Side-chain preferences of an antibody Fv against a TraR/DksA family regulator

The most distinctive residue of this site is a tyrosine on one of the target's helices, where side chains from both VH and VL converge in the starting design. The target is a TraR/DksA family transcriptional regulator from Actinomycetota, and the binder is an antibody Fv. All structures and outcomes here are computed predictions about the interface, not measurements.

Target sequence: MARVLHDRTISQLRARLEEEQSRILGLIGVYGQAMEEARMAEGAGERSSDPASAEAGAAATDYETQMSLQRNASLLLEKVNDALSKMDRNTYGDCDMCGKPIPVARLRYLPYIDSCIECAARS

Starting design: VH: QVQLLESGGKLVKPGGSLRLSCAASGFTFSNYAMIWIRQAPGKGLEWISYIDSLYLKTIYADSLMGRFTISRDNAKNSLYLQMNSLRTEDTAVYYCARPLFPLFLDPNIADWIGHWGQGTLVTVSS VL: DIVMTQSPLSLPVTPGEPASISCRSSQSLLNEFGVNYLEWYLQKPGQSPQLLIYLAEERASGVPDRFSGSGSGTDFTLKISRVEAEDAGVYYCMQSVQAPPTFGGGTKVEIK

Structure prediction before any mutation:
């Protein structure tokens, strides 16, 4: 059975999650723009006869870096949204893997966390 | 099955440069912030540098005075520490470390260090 | 930087007896949410450090319940209720409330 958290604690954690949600949405937009700029720089900056140039290699690396950052931001947004959804359903604070309560101190530190330390250590 | 393997430690003269590497396996490297920590022989632990996985933000201990650069290559699952203007007090075992959780975004680096490599010894001596 | 001071520097202990290690910080480790950002690590002989306690009082995965952390603000304690031979090593506290994280000087626990 899920531990009952005080309404004030839930309200504080929800406010933090909503702030994080807004920030992460901004990051996704920033990384998306950076990916497009890196892609365009790769096409525009290449010399026609030298496909192995340092500029081509650097541009491809920039695109892959931005893609990785955007993917990570999207994954984090999923965790934040899932946590907010759990708050709406009154199931927030339980480990997704084993169902046991996550310590309140841990939730206050990282409100989007979805696993206890024991289950997280196994991943 | 998380594995972190540091390499590149060797004897270097004062004023020299050295690049350390950390090969990561057993987890999705690009999802985690990464940390360098050092331990001088017979001394305690010193956190020295951090690079996150979302902002690519880097943070350094003030004691480094801007001489070291942390970087990562997610395609190669590798973490790096470029050390310049080395001094005798930089002699230490250097550990690569990973937080317990992926996607940890606290820019103040309040991370629980869950996994440590075996370390690589850097000796700075005339 | 926040200075972390541990005592004692060396702690010889008879197996089966309790042990207590103190850690003091130059500034409060409480954050704005009432959480103490203090960790304890153990470095066994010839090994890399391992996490024992996080957030002052929470045991890490796989850590026996004979280990407990307590304290708040600037004064913290790690206790071992019954020391075993495998508990030998150097114990470090670390603050994680502000960058850069800083470690205490260490307490060497020796089994007599």
């Amino acid at each position: 059975m899920a531990r009952v958290l005080h309404d004030r604690t839930i309200s504080q954690l929800r406010a933090r999650l909503e702030e994080e949600q807004s920030r992460i949405l901004g990051l996704i937009g920033v990384y998306g723009q950076a990916m497009e700029e890196a892609r365009m720089a790769e096409g525009a900056g290449e010399r026609s006869s030298d496909p192995a140039s340092a500029e081509a290699g650097a541009a491809a690396t920039d695109y892959e870096t931005q893609m990785s950052l955007q993917r990570n931001a999207s994954l984090l947004l999923e965790k934040v949204n899932d946590a907010l959804s759990k708050m709406d359903r009154n199931t927030y604070g339980d480990c997704d893997m084993c169902g046991k309560p996550i310590p309140v101190a841990r939730l206050r530190y990282l409100p989007y966390i979805d696993s206890c330390i024991e289950c997280a250590a196994r991943s | 099955q998380v594995q972190l393997l540091e390499s590149g430690g060797k004897l270097v003269k004062p004023g020299g440069s050295l690049r350390l590497s950390c090969a990561a396996s057993g987890f999705t490297f690009s999802n985690y912030a990464m940390i360098w920590i050092r331990q001088a022989p017979g001394k305690g632990l010193e956190w020295i540098s951090y690079i996150d996985s979302l902002y690519l933000k880097t943070i350094y201990a003030d004691s480094l005075m801007g001489r070291f650069t942390i970087s990562r290559d997610n395609a190669k699952n590798s973490l790096y520490l470029q050390m310049n203007s080395l001094r005798t007090e930089d002699t230490a075992v250097y550990y690569c470390a990973r937080p317990l959780f992926p996607l940890f975004l606290d820019p103040n680096i309040a991370d629980w260090i869950g996994h440590w490599g075996q370390g690589t010894l850097v000796t700075v001596s005339s | 930087d926040i200075v972390m001071t541990q005592s004692p520097l060396s702690l010889p202990v008879t197996p089966g007896e309790p042990a207590s290690i103190s850690c003091r910080s130059s500034q409060s480790l409480l954050n704005e949410f009432g959480v103490n950002y203090l960790e304890w690590y153990l470095q066994k002989p010839g090994q890399s450090p391992q996490l024992l306690i996080y957030l002052a009082e929470e045991r890490a995965s796989g850590v026996p319940d004979r280990f407990s952390g307590s304290g708040s603000g600037t004064d913290f304690t790690l206790k071992i209720s019954r020391v075993e031979a495998e508990d030998a090593g150097v114990y470090y506290c670390m603050q994680s409330v502000q960058a850069p994280p800083t470690f205490g000087g260490g307490t060497k626990v020796e089994i007599k």

Binder residues carry a VH or VL label, and unlabelled residues belong to the target. Numbering is sequential along each chain and follows no antibody scheme. Each variant is made from and compared with the reference, meaning the best design so far.

1. As long as VH Ser53Thr is included, the binder is predicted to underperform the reference. VH Ser53, in CDR-H2, makes a backbone hydrogen bond with Asn72. Threonine keeps the hydroxyl but branches at the beta carbon, which may crowd this close approach. The variant has no reliable modelled pose, so that explanation is tentative.

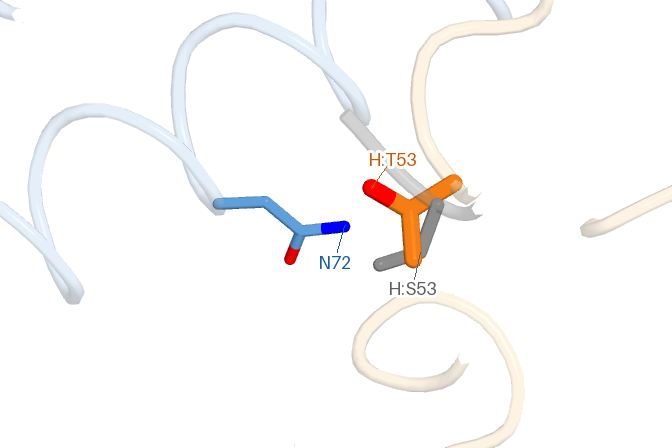
VH Ser53Thr laid onto the reference pose near Asn72, with the old side chain gray, the new one orange and the target's residues blue. These views use one predicted model apiece and draw its polar contacts as dashes; the text goes by what most predictions agree on, which may be fewer bonds.

2. VH Asp106Met renders the binder less sticky toward the target in the prediction. This CDR-H3 aspartate has no consistent contact with the target, and the methionine variant cannot be placed with confidence, so the contacts do not explain the loss. One possibility is that the aspartate helps the loop hold its shape.

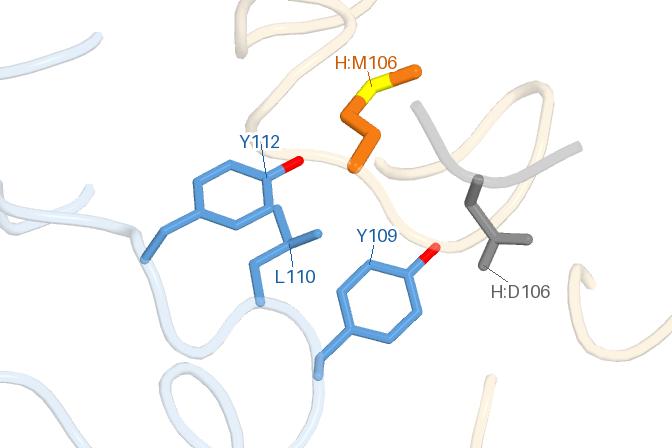
VH Asp106Met laid onto the reference pose, with Tyr109, Leu110 and Tyr112.

3. Predicted affinity for the VH Tyr55Trp variant goes down. VH Tyr55, in CDR-H2, lies against Arg23 and Leu27 and also hydrogen-bonds to Arg23. With tryptophan, no dependable pose emerges. Being aromatic is apparently not enough here, and the larger indole may fit poorly against this helix.

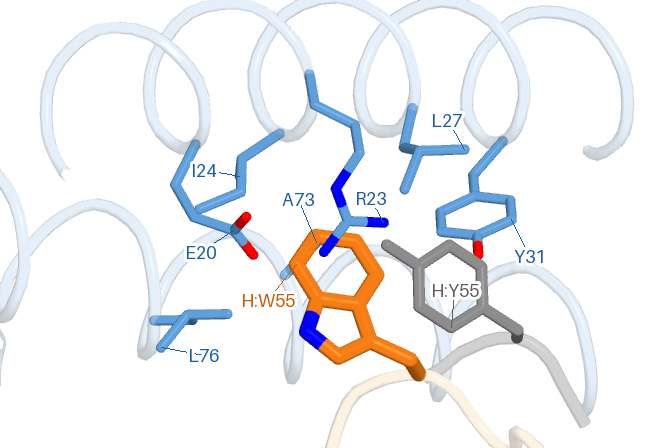
VH Tyr55Trp with target residues including Arg23, Ile24, Leu27 and Tyr31.

4. Looking at VH Tyr55Glu, the computed binding verdict is unfavorable. A carboxylate could in principle pair with Arg23, but the variant yields no trustworthy pose to support that. Glutamate lacks the broad ring that rests on Leu27, and putting a charge beside that nonpolar side chain is plausibly costly.

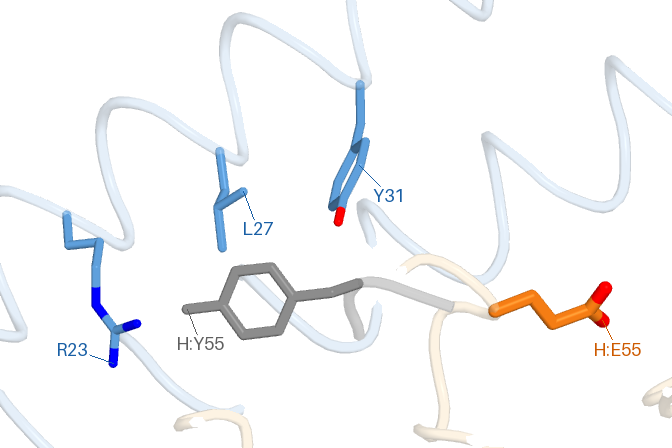
VH Tyr55Glu laid onto the reference pose, with Arg23, Leu27 and Tyr31.

5. VH Leu54Phe on the binder: predicted binding is down against the reference. This CDR-H2 leucine nestles among Leu27, Asn72 and Ala73 and makes a backbone hydrogen bond with Tyr31. Phenylalanine is also hydrophobic, but its rigid ring may be too bulky for the space. The variant's placement is uncertain, so no particular clash can be named.

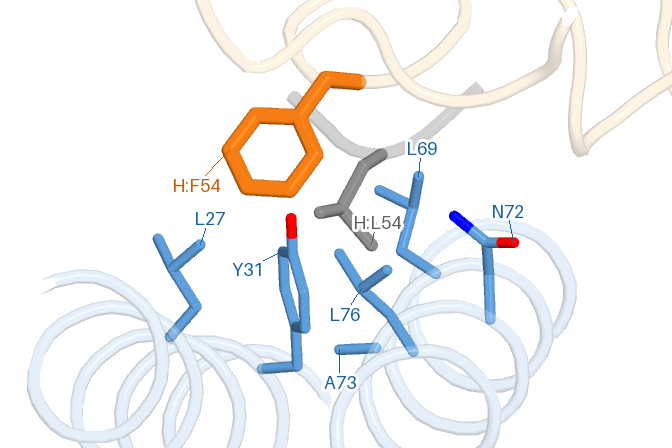
VH Leu54Phe with target residues including Leu27, Tyr31, Asn72 and Ala73.

6. With VH Tyr55Gly, affinity for the target is expected to decrease. Glycine removes the whole side chain that meets Arg23 and Leu27, and the complex again has no convincing pose. Since larger, charged and minimal replacements all fall short, the likely preference is for the size and shape of tyrosine. The starting design remains the reference.

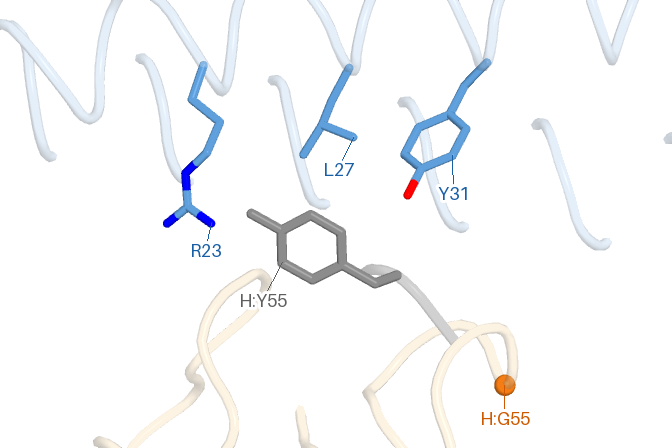
VH Tyr55Gly laid onto the reference pose, with Arg23, Leu27 and Tyr31.

7. With VH Asn31Glu/Trp112Ile included, the binder is predicted to outbind the reference by a wide margin. In CDR-H1, VH Asn31 only grazes Arg71, Asn72 and Leu75, whereas the longer glutamate settles against Leu75. In CDR-H3, isoleucine keeps the contact that tryptophan makes with Tyr109, the tyrosine shared by both chains, using much less bulk.

The wider interface shifts too. VH Phe101 gains contact with Tyr109 and VL Tyr54 with Arg106, while VH Leu54 leaves Leu27 and Ala73 and VH Tyr55 loses its hydrogen bond to Arg23. The Fv may be seating more closely on the Tyr109 helix, but the credit cannot be assigned to either substitution alone. Both carry forward in the new reference.

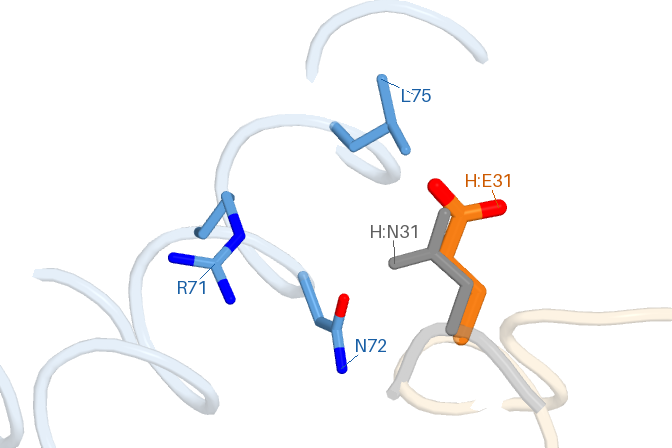
VH Asn31Glu with Arg71, Asn72 and Leu75.

8. VH Ile112Phe/VL Ser61Leu leaves the modelled binder about as sticky toward the target as the reference. Phenylalanine meets Tyr109, as isoleucine does. In CDR-L2, VL Ser61 only skims Ile117, Glu118 and Ala121, while leucine rests on Glu118, and elsewhere VH Leu54 regains Ala73. The added packing brings no net benefit, though opposing effects could be hidden in the pair. Neither substitution is kept.

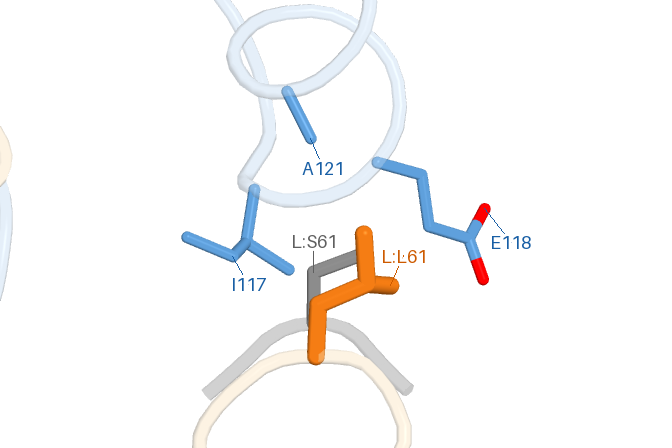
VL Ser61Leu with Ile117, Glu118 and Ala121.

9. Predicted affinity for the VL Tyr37Leu variant goes up. This CDR-L1 position lies against Tyr109 before and after, and VH Leu54 recovers its contact with Ala73. Leucine offers a nonpolar surface with less bulk and no hydroxyl to satisfy, which may suit the crowded surroundings of the target's ring. This variant becomes the reference.

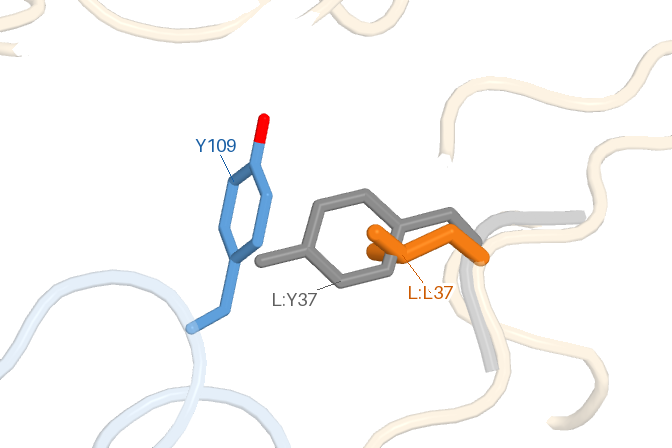
VL Tyr37Leu with Tyr109.

10. For VH Leu103Phe, the computed binding verdict is neutral. The CDR-H3 leucine sits on Asn72, Leu75 and Leu76 and makes a backbone hydrogen bond with Tyr112. Phenylalanine preserves all of this and reaches Lys79. VH Tyr55 regains its hydrogen bond to Arg23, but VH Leu54 loses Ala73. The patch seems to accept either hydrophobic side chain, and leucine stays.

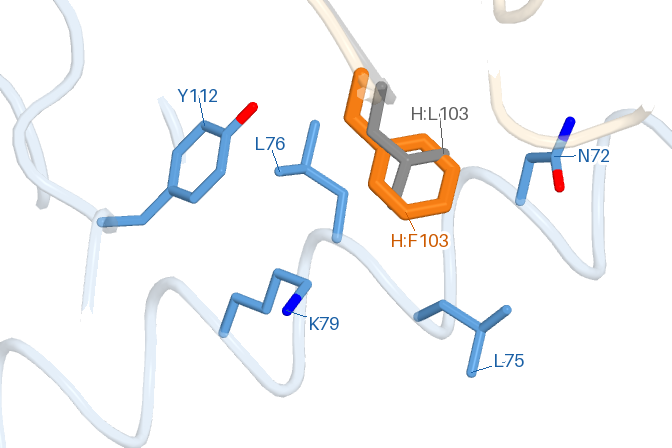
VH Leu103Phe with Asn72, Leu75, Leu76, Lys79 and Tyr112.

11. VH Asp111Gly on the binder: predicted binding is up against the reference. Both aspartate and glycine make only glancing contact with Tyr109, and the gains appear elsewhere in CDR-H3. VH Phe101 now reaches Ala120, and VH Leu105 forms a backbone hydrogen bond with Tyr112. The effect looks indirect: the backbone freedom of glycine, or the removal of a charge, may let the loop settle better. The substitution joins the reference.

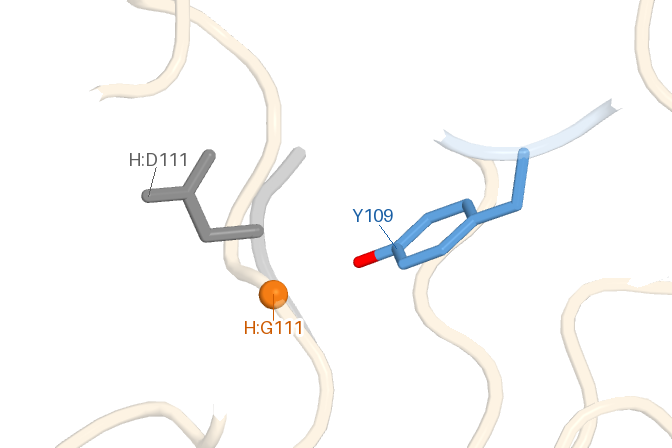
VH Asp111Gly with Tyr109.

12. With VH Phe104Leu, affinity is expected to stay about where it is. Either side chain at this CDR-H3 position covers Leu110, which suggests that the ring is dispensable. VL Ser61 picks up a hydrogen bond to Glu118, while VH Phe101 loses Ala120 and VH Leu105 loses its backbone bond with Tyr112. These shifts may offset each other, and the reference is unchanged.

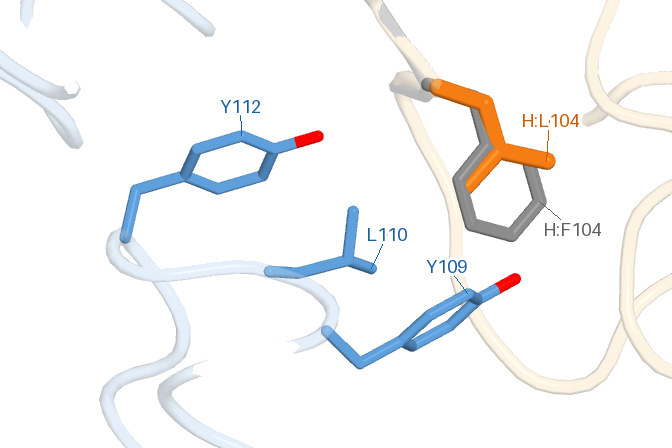
VH Phe104Leu with Tyr109, Leu110 and Tyr112.

13. As long as it carries VH Phe101Ile, the binder is predicted to underperform the reference. This CDR-H3 phenylalanine spans Arg106, Tyr109, Leu110, Ile113 and Ala120. Isoleucine holds on to Tyr109, Leu110 and Ile113 but misses Arg106 and Ala120. The backbone bond between VH Leu105 and Tyr112 also goes, although framework residue VH Asn74 gains a hydrogen bond to Ser68. The pocket probably needs the reach and flat face of the ring, so phenylalanine stays.

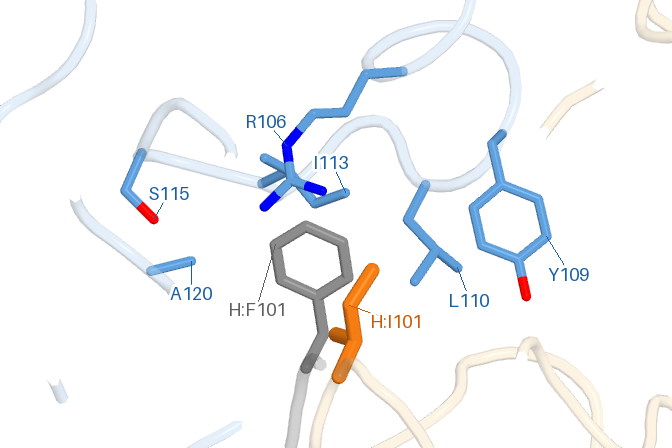
VH Phe101Ile with target residues including Arg106, Tyr109, Leu110, Ile113 and Ala120.

14. VH Phe104Tyr makes the binder neither noticeably more nor less sticky in the prediction. Tyrosine keeps the contact with Leu110 and adds both packing and a hydrogen bond with Tyr109. A hydroxyl must give up bonds to water to make one at an interface, which may be why the extra contact earns so little. The substitution is not carried forward.

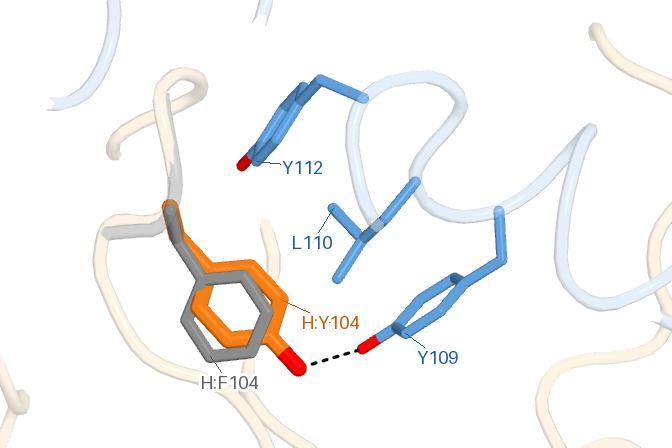
VH Phe104Tyr with Tyr109, Leu110 and Tyr112.

15. Predicted affinity for the VH His115Gln variant stays about the same. This position at the end of CDR-H3 only brushes Ala121 with either side chain, and no other contacts change. That fits an exchange of polar residues at the rim of the site. The reference keeps histidine.

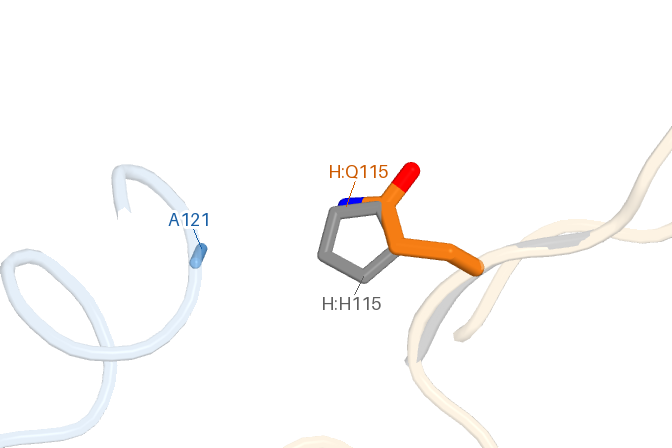
VH His115Gln with Ala121.

16. Looking at VH Tyr55Leu/Leu103Phe, the computed verdict is unfavorable. Locally the partners are the same: VH Leu55 still touches Leu27, and VH Phe103 retains Asn72, Leu75, Leu76, Lys79 and the backbone bond with Tyr112. The losses lie elsewhere, as VH Glu31 leaves Leu75, VH Phe101 leaves Ala120 and VH Leu105 gives up its backbone bond with Tyr112.

VH Leu103Phe alone is neutral in variant 10, so suspicion falls on the loss of tyrosine. That comparison uses an earlier reference, however, and the combination itself could be responsible. Neither substitution is kept.

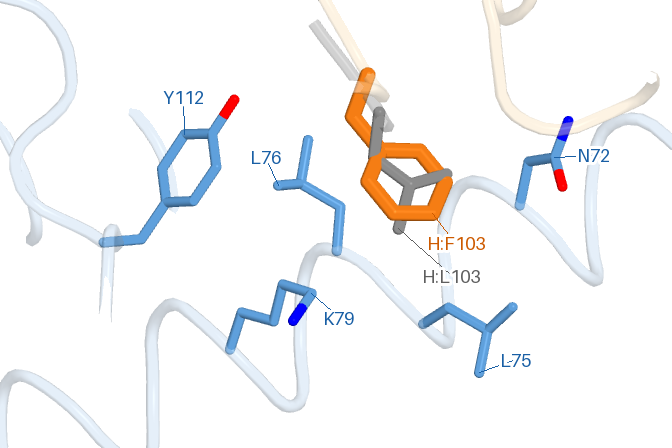
VH Leu103Phe in the paired variant, with Asn72, Leu75, Leu76, Lys79 and Tyr112.

17. VH Glu31Met/Leu54Asp on the binder: predicted binding is far below the reference. Methionine finds no stable partner where glutamate rests on Leu75. Aspartate trades the leucine's packing against Asn72 and Ala73, and its backbone bond with Tyr31, for hydrogen bonds to Ser68 and Asn72 and contact with Leu69.

VH Ser53 also loses its backbone bond with Asn72, VH Phe101 loses Ala120, and VH Leu105 loses Glu20. The new polar contacts seem to come with a poorer overall fit, though the cost cannot be divided between the substitutions. Both are dropped.

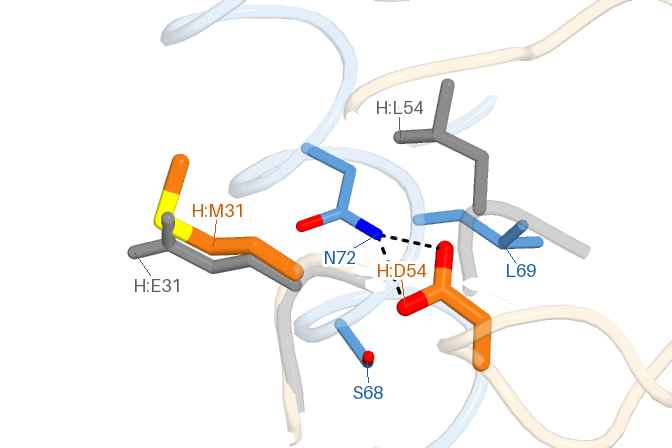
VH Glu31Met/Leu54Asp with Ser68, Leu69 and Asn72, the reference binder laid onto the variant's pose.

The best design overall is variant 11, which carries VH Asn31Glu/Asp111Gly/Trp112Ile and VL Tyr37Leu. It is predicted to bind far better than the starting design, and its interface is modelled with confidence.

Final design: VH: QVQLLESGGKLVKPGGSLRLSCAASGFTFSEYAMIWIRQAPGKGLEWISYIDSLYLKTIYADSLMGRFTISRDNAKNSLYLQMNSLRTEDTAVYYCARPLFPLFLDPNIAGIIGHWGQGTLVTVSS VL: DIVMTQSPLSLPVTPGEPASISCRSSQSLLNEFGVNLLEWYLQKPGQSPQLLIYLAEERASGVPDRFSGSGSGTDFTLKISRVEAEDAGVYYCMQSVQAPPTFGGGTKVEIK

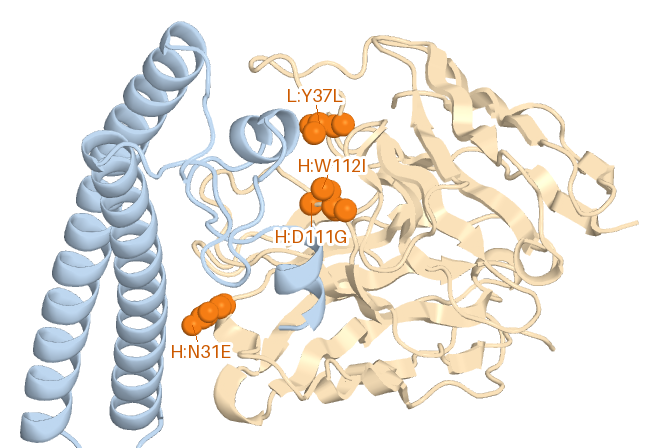
The whole final complex, with the target pale blue, the binder pale orange and the side chains that differ from the start as orange spheres.

The predictions favor a largely hydrophobic CDR-H3 at the center of this interface. VH Phe101 does better than isoleucine in the pocket running from Arg106 to Ala120. VH Leu103 covers Leu75 and Leu76, VH Leu105 reaches across to Glu20, Arg23 and Ile24, and both make backbone hydrogen bonds with Tyr112. There is some latitude: as single substitutions, phenylalanine serves about equally well at VH 103, as do leucine and tyrosine at VH 104.

Around Tyr109, the favored design has leucine at VL 37 and isoleucine at VH 112, with glycine beside it at VH 111. The support for that isoleucine is shared with VH Glu31, which lies on Leu75, and phenylalanine at VH 112 is tolerated in a paired variant. In CDR-H2, the predictions favor a small serine at VH 53 next to Asn72, leucine at VH 54 against Asn72 and Ala73, and tyrosine at VH 55 on Leu27.

They argue against adding bulk at those CDR-H2 positions, replacing VH Tyr55, combining VH Met31 with VH Asp54, or exchanging VH Asp106 for methionine despite its lack of steady contact. An extra hydrogen bond or rim contact does not by itself raise predicted affinity, so judge each substitution by how the rest of the interface sits afterward.